The target was a bacterial ABC transporter ATP-binding protein.

Target sequence: MSYIIDMVNVNKSYSIGNESLHVLKDINFKVEQGEFVSVLGPSGSGKSTLMNIIGCMDSLDEGSYNLDGNSIEHLRDDDLALVRNEKIGFIFQKYHLIPKYSVIQNVMMPLLIRGVGRDVAFEKAKDKLKMVGLEDRIKHKPNELSGGQQQRVAVARALVSNPAILLADEP

Starting binder sequence: EILIITSKELEKNGLKIPKFNPFENSDGEYGPIALAIDIANIFGVVVIVILEITKEQEDELKSLLKKKDYKGVFELLEEISR

Backbone model:
């Protein structure tokens, strides 16, 4: 079985003033499809740095990172952004739904930004909203939904592009 | 220091994580950990949750892991994430 995430000896440092801060030290871990993973640490432990590397928002300094068959460690920013758009979905504690857009429009947005045609984006978004039990509310606005329903819209939006990984930052 | 806990590791060590679809019959919010596990199972996607912990919570998690109290680990993760 291949891994969705395969990190070997991942290291990351930053220059802060006259000092070098070695934030990630020989991080190793492997994750299979369908796994839940918790990443825990105190303030300043580097967990946000690890999240940014996993999510293809920042690069590693040493080691290797294979994401769903893609070797990340040597990608230029443009190629890294393409992998991020294809493989990574983000969900945050605050749902950040666009209040002026309907439920269906909020879920369609990641696909429209990628250049997917509106009819295709609509059908894909509708399918995801059905999977989270909101098929009957696609025309509603976010403020017409309960908190739990807003949470489900955000989940549908994060999954509409069929990512390999869903990242949730819950500070 | 970063601590990583995976569902595969917990299941390999005997934890039986409940599996249900929270989207079928509820308008309420679910705990973040239970939701993450359900999303991973339902959609076949990797779900990664990032949690800040205190030194006390870190020590408690390590103690629970050493004792193989994986239900305790899950419950503490839910408490931390709220």
């Amino acid at each position: 079985m291949s891994y969705i995430i395969d990190m070997v000896n991942v290291n990351k440092s930053y220059s802060i003033g006259n000092e070098s801060l070695h934030v990630l030290k020989d991080i190793n871990f492997k994750v299979e499809q369908g796994e839940f993973v918790s990443v825990l640490g105190p303030s300043g432990s580097g967990k946000s740095t690890l999240m940014n590397i996993i999510g293809c928002m920042d690069s590693l300094d040493e080691g290797s990172y294979n994401l769903d068959g893609n070797s990340i460690e040597h990608l230029r920013d443009d190629d890294l952004a393409l992998v991020r758009n294809e493989k990574i979905g983000f969900i945050f504690q605050k749902y950040h739904l666009i209040p002026k857009y309907s439920v269906i429009q909020n879920v369609m947005m990641p696909l429209l930004i990628r250049g997917v045609g509106r009819d295709v984006a609509f059908e894909k978004a509708k399918d995801k909203l059905k999977m989270v039990g909101l098929e009957d509310r696609i025309k509603h606005k976010p403020n017409e939904l309960s908190g739990g329903q807003q949470q489900r819209v955000a989940v549908a939006r994060a999954l509409v592009s069929n990512p390999a990984i869903l990242l949730a930052d819950e500070p | 220091e970063i601590l990583i806990i995976t569902s595969k590791e917990l299941e390999k060590n005997g934890l039986k994580i409940p599996k249900f679809n929270p989207f079928e019959n509820s308008d309420g919010e679910y705990g973040p950990i239970a939701l993450a596990i359900d999303i991973a199972n339902i959609f076949g996607v990797v779900v990664i949750v990032i949690l800040e912990i205190t030194k006390e919570q870190e020590d408690e998690l390590k103690s629970l892991l050493k004792k193989k109290d994986y239900k305790g680990v899950f419950e503490l993760l839910e408490e931390i994430s709220r």

All structures and effects described here were predicted by a model, and none was tested in an experiment.

## Variant 1: E52D

The replacement E52D, in the binder's second strand, was predicted to be neutral. The shorter aspartate kept the salt bridge to target K47 but no longer reached target S43, suggesting that the extra reach mattered little. The starting design remained the incumbent.

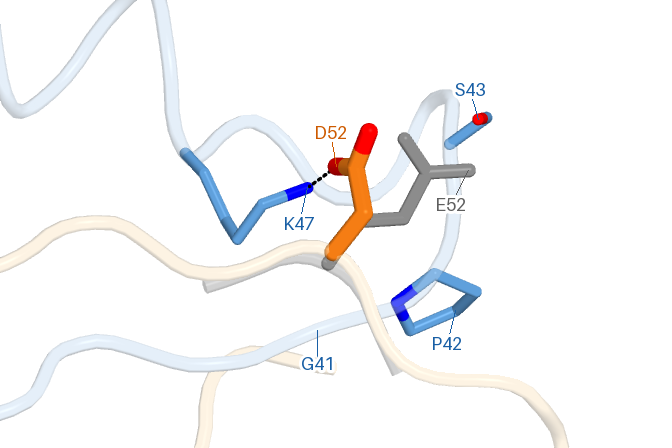
E52D near target S43 and K47, with the old side chain in gray, the new one in orange and target residues in blue. The close-ups each come from a single predicted structure, whose polar contacts are dashed; the text follows the consensus of the predictions, so the two can differ.

## Variant 2: T6R, K8H, V46W

With T6R, K8H and V46W, predicted affinity decreased sharply, and the variant was dropped. Binder R6 formed salt bridges with target E32 and E35, while H8 gave up lysine's bridge to E32. In the second strand, V46 had nestled against target I4, V31 and I165. Tryptophan lost I165 and the backbone hydrogen bond to target A164. Its bulk may have disturbed strand pairing, although it was not tested alone.

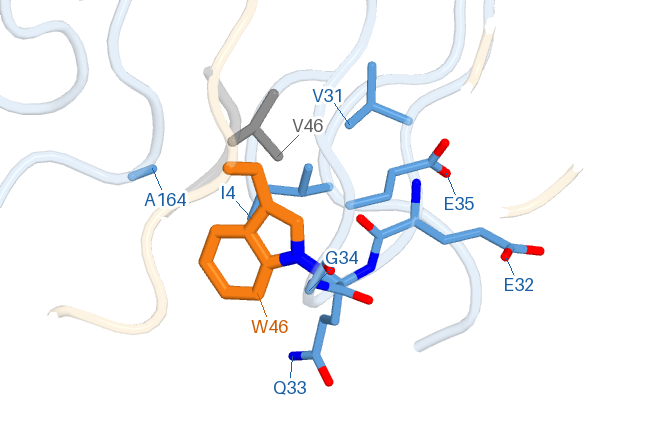
V46W among target I4, V31, E32 and A164.

## Variant 3: I4L, I33Y, L35F

Combining I4L, I33Y and L35F gave what was expected to be a weaker binder, so none was kept. L4, in the binder's first strand, added contact with target V39, while Y33 and F35, in its second helix, added target S38 and V155. However, binder V49 and I50 lost packing against target F36 and V39, respectively. The new side chains may have displaced existing contacts rather than filling empty space.

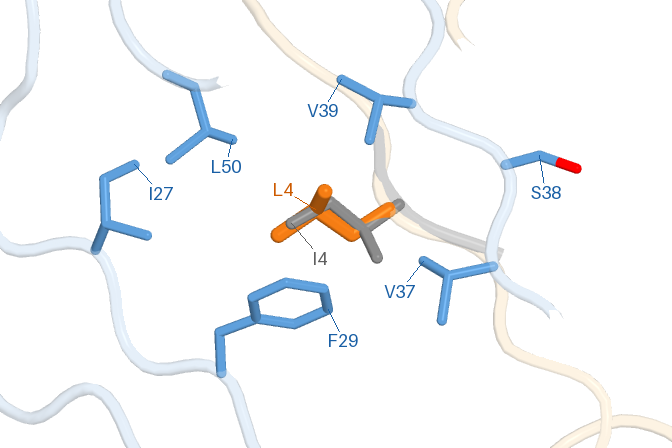
I4L beside target F29, V39 and L50.

## Variant 4: E1K, L35I, V46I

E1K, L35I and V46I left predicted affinity about the same, and the incumbent stood. Binder position 1 only grazed the target with either charge, and I35 lost leucine's contact with target Q151. I46 touched additional residues while keeping its backbone bonds to target A164 and L166. Like valine, isoleucine is β-branched and suits a strand, which may explain why it was accommodated.

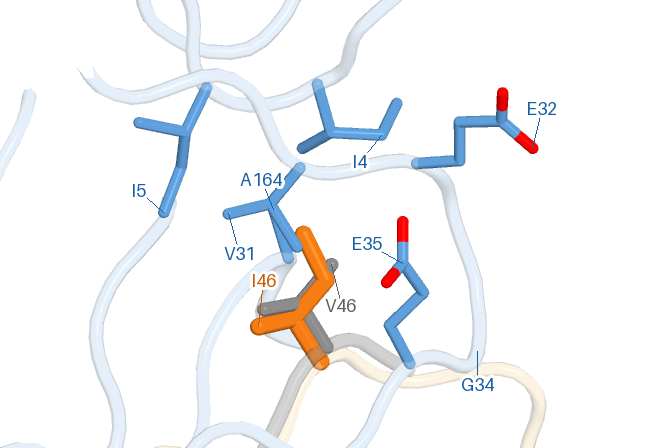
V46I near target I4, I5, V31 and A164.

## Variant 5: F23A, D27E, E52L

Together, F23A, D27E and E52L were predicted to be neutral and were not retained. In a binder loop, A23 gave up phenylalanine's contacts with target V132 and R152, while E27 gained a hydrogen bond to target Q149. L52 lay against target P42, S43 and K47 but could form no salt bridge. Either the lost interactions were dispensable or the gains offset them.

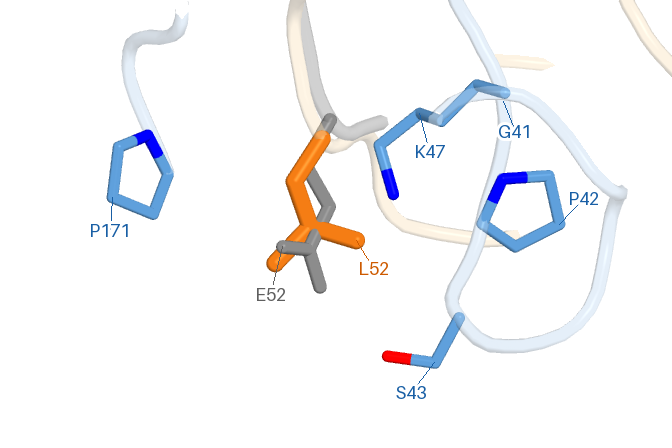
E52L beside target P42, S43 and K47.

## Variant 6: F23P, P32D, F43L

Predicted affinity held steady with F23P, P32D and F43L, leaving the incumbent in place. Binder P23 barely reached target R152. In the second helix, D32 hydrogen-bonded to target Q151 but brought a negative charge close to target E170. L43 still covered target M131 and L159, though not V132, so this greasy patch did not appear to require an aromatic ring.

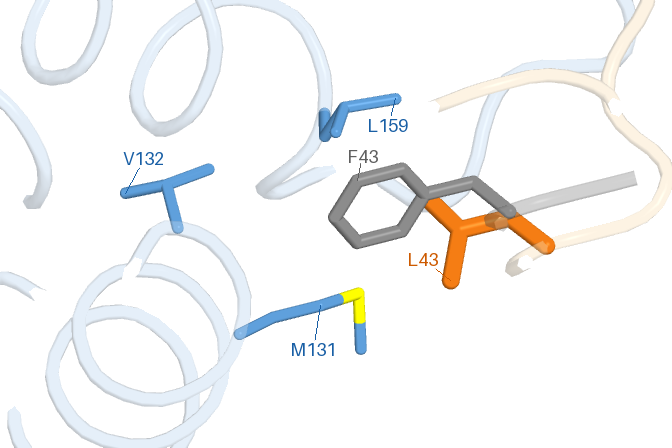
F43L facing target M131, V132 and L159.

## Variant 7: E1I, F23A, F43Y

The variant carrying E1I, F23A and F43Y was expected to bind about as well as the incumbent and was set aside. The binder's N-terminal isoleucine settled against target P42 and S45, and Y43 retained target M131 and L159 but lost V132. A23 again lacked a stable contact, but binder F20 now touched target R152, perhaps standing in for the missing ring.

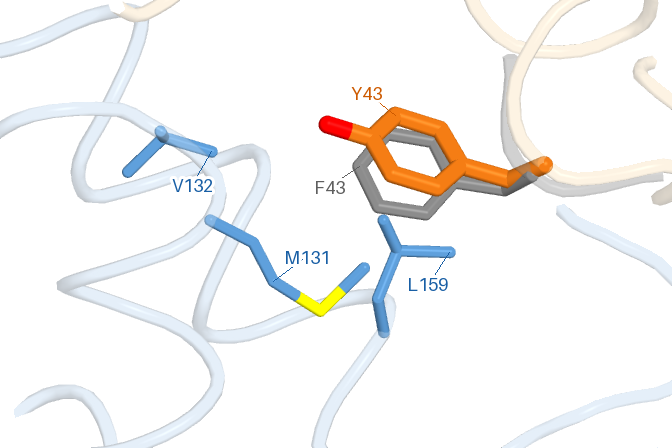
F43Y beside target M131, V132 and L159.

## Variant 8: D27G, I48E, L77M

D27G, I48E and L77M were predicted to be neutral as a set and were not carried forward. Binder D27 had offered little contact to lose, and M77, in the fourth helix, still touched target L40. In the second strand, E48 lost target I54 and I165 but kept its backbone bonds to target L166 and A168. A charge among hydrophobic residues is usually costly, and the contacts did not fully explain this tolerance.

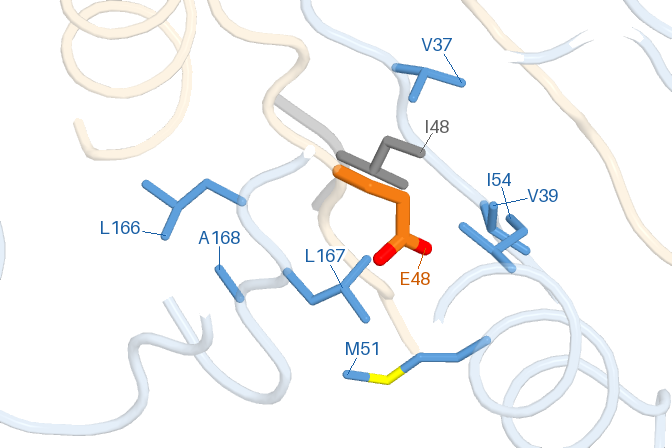
I48E among target V37, V39, I54 and L167.

## Variant 9: K8R

K8R, in the binder's first helix, made no appreciable difference to predicted affinity and was not adopted. Arginine preserved the positive charge and the salt bridge to target E32, while losing packing against target E35. The two basic side chains seemed interchangeable here.

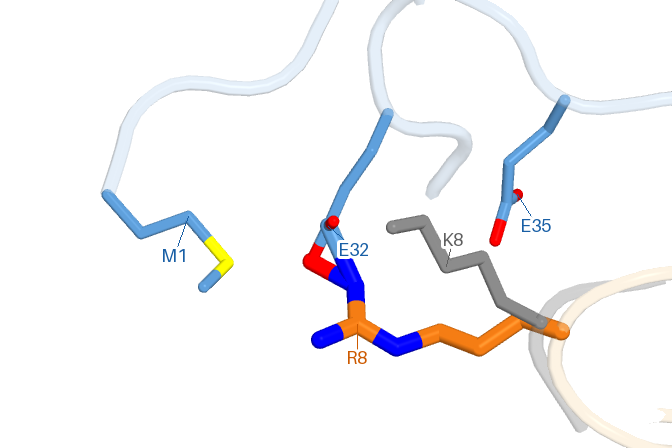
K8R near target E32 and E35.

## Variant 10: I48L

I48L was also predicted to be neutral, so the incumbent stayed. Leucine traded contact with target I165 for V39 and kept the backbone bonds to target L166 and A168. Since glutamate had preserved those bonds too, the main chain probably mattered more than the side chain at this binder position.

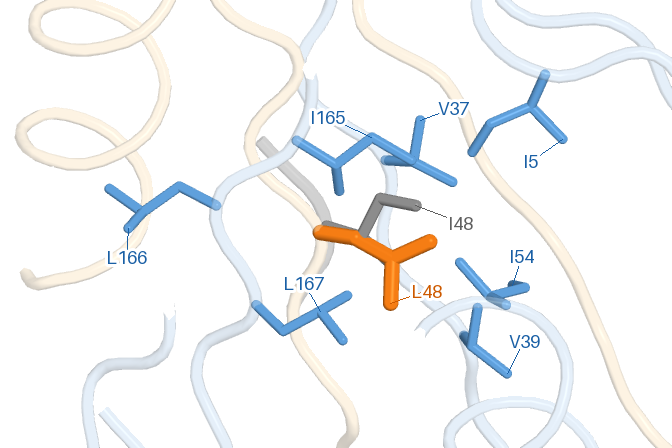
I48L among target V39, I54, I165 and L167.

## Variant 11: I5H, P32T, V49F

Predicted affinity decreased with I5H, P32T and V49F, and all were discarded. In the binder's first strand, H5 lost isoleucine's packing on target L40, while T32, like proline, had no lasting contact. F49 kept the backbone bonds to target V37 and V39 but gained no new partner for its ring. Polarity at position 5 or bulk at 49 could have been responsible.

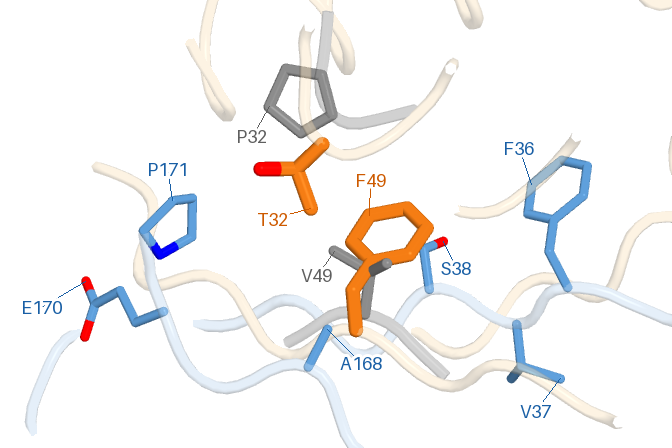
V49F and P32T, shown with target F36, V37, S38 and E170.

## Variant 12: L3I

L3I was expected to be a stronger binder and became the incumbent. Both residues, in the binder's first strand, formed a backbone hydrogen bond with target L40. The differences lay elsewhere: binder S7, I17 and D27 gained contacts with target E35, F36 and G148, respectively, while some others faded. Isoleucine's preference for strands may have steadied this segment, but its own contacts did not explain the gain.

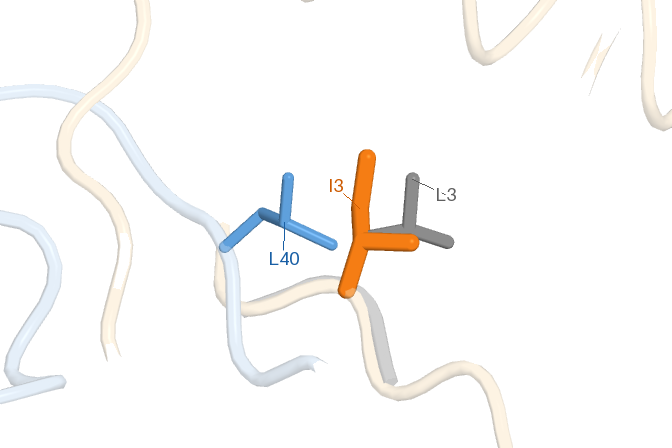
L3I beside target L40.

## Variant 13: S26P

The loop replacement S26P was predicted to be neutral and was not kept. It exchanged a backbone hydrogen bond to target R152 for one to target Q149, and binder P22 picked up a bond to R152. The loop apparently rearranged its contacts without a net benefit.

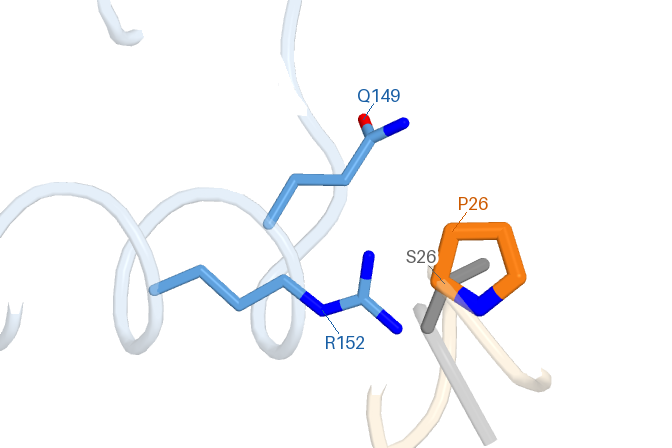
S26P near target Q149 and R152.

## Variant 14: E29N, I37R, V47P

E29N, I37R and V47P were together predicted to be deleterious, and the L3I design remained the incumbent. In the binder loop, N29 lost glutamate's hydrogen bond to target Y95, while helical R37 still lay against target F36. In the second strand, P47 lost the backbone bond to target E35. Proline has no amide hydrogen to donate, making interrupted strand pairing a plausible cause, though not an isolated one.

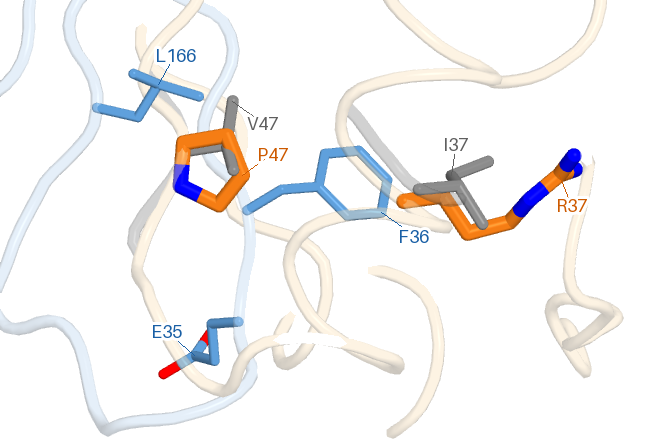
V47P and I37R near target E35, F36 and L166.

## Variant 15: N21P, S26P, L77I

With N21P, S26P and L77I, predicted affinity increased, and this variant became the incumbent. Binder position 21 made no stable contact before or after, and P26 again bonded to target Q149 in place of R152. I77 kept target L40 and added S38. Because S26P alone had seemed neutral, the benefit probably required another of the replacements, perhaps through a stiffer loop or a closer fit at position 77.

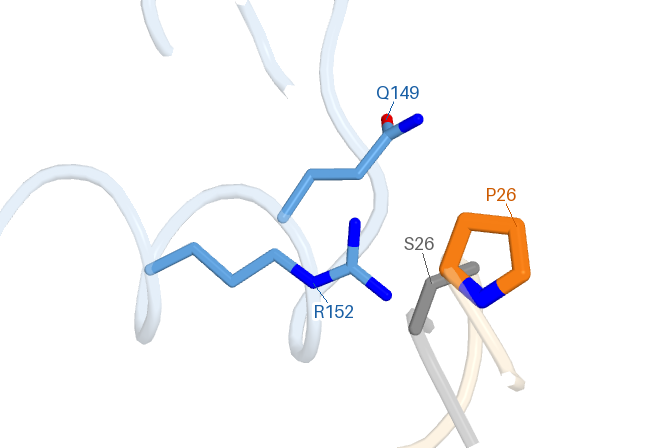
S26P with target Q149 and R152.

## Variant 16: D27E, E29Q, E52D

D27E, E29Q and E52D produced no clear shift in predicted affinity and were left behind. Binder E27 lost aspartate's glancing contacts. Q29 preserved the hydrogen bond to target Y95, suggesting that this bond did not need a charge. D52 kept the salt bridge to target K47 and, like glutamate, sat near the similarly charged target E170.

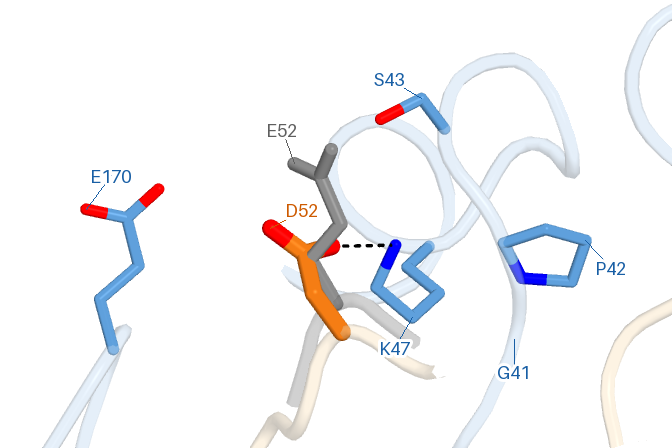
E52D near target S43, K47 and E170.

## Variant 17: P22V, P32A, I39V

P22V, P32A and I39V were predicted to be beneficial together, giving a new incumbent. In the binder loop, V22 brushed target Q151 and R152, where proline had made no stable contact. In the second helix, A32 touched target E170 instead of P171, and V39 kept target V155 but released L166. Binder V45 now reached L166, and binder L10 and I33 met target F36. Smaller side chains may have let the helix settle, but no single replacement could be credited.

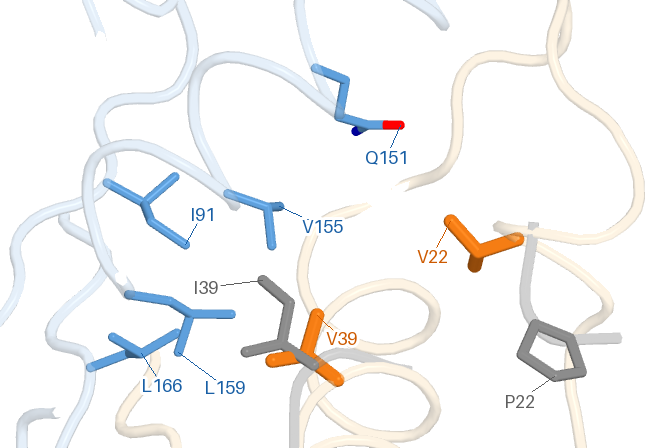
I39V and P22V near target Q151, V155 and L166.

## Variant 18: T6N, F23H, V49A

The variant with T6N, F23H and V49A was expected to be a weaker binder and was not kept. In the binder's first strand, N6 traded packing on target V37 for a hydrogen bond to the backbone of target K30. H23 lost target V132 and R152, though similar losses had been tolerated earlier. A49 retained its backbone bonds, but alanine favors strands less than valine does. Weaker support for the binder's strands was one possible explanation.

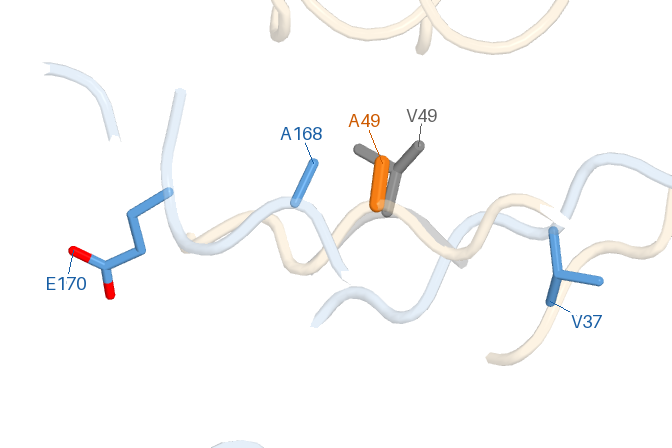
V49A near target V37, A168 and E170.

## The final design

The best design was variant 17, which carried L3I, N21P, P22V, S26P, P32A, I39V and L77I. It was expected to be a much stronger binder than the starting design, and its interface was predicted with confidence.

Final binder sequence: EIIIITSKELEKNGLKIPKFPVFENPDGEYGAIALAIDVANIFGVVVIVILEITKEQEDELKSLLKKKDYKGVFELIEEISR

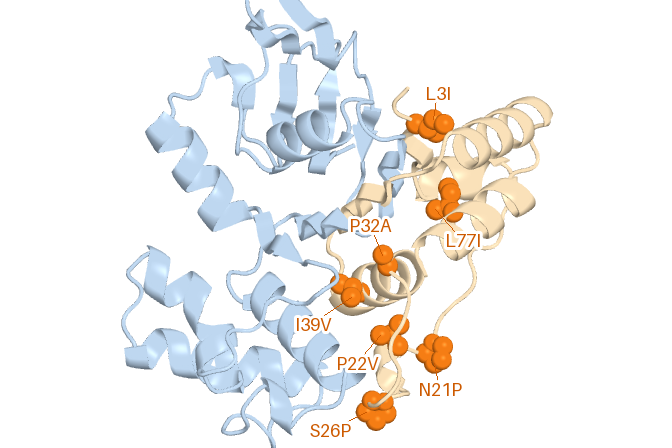
The whole final complex, with the target in pale blue, the binder in pale orange and side chains that differ from the start as orange spheres.

## What the target wanted from a binder

The predictions favored a binder that extended the target's β-sheet. Binder positions 46–53 paired with target E35–G41 on one side and A164–E170 on the other, and positions 3, 5 and 7 added backbone bonds to target L40, S38 and F36. Compact, β-branched side chains suited these strands: isoleucine at 3, 4, 5 and 50, threonine at 6, valine or isoleucine at 46, and valine at 47 and 49. Position 48 was more permissive.

Around this core, the favored design placed hydrophobic binder residues 10, 17, 33, 37 and 74 against target F36, and isoleucine 77 against target S38 and L40. Phenylalanine, leucine or tyrosine at 43 could cover target M131 and L159. Smaller residues at 32 and 39 and prolines at 21 and 26 were favored only as parts of combinations. A basic residue at 8 and an acidic one at 52 complemented target E32 and K47, although the latter salt bridge appeared dispensable.

The predictions argued against tryptophan at binder position 46, proline at 47, and phenylalanine or alanine at 49, with the caveat that each was tried only alongside other replacements. Overall, they favored preserving strand pairing and close fit over adding bulk to gain contacts.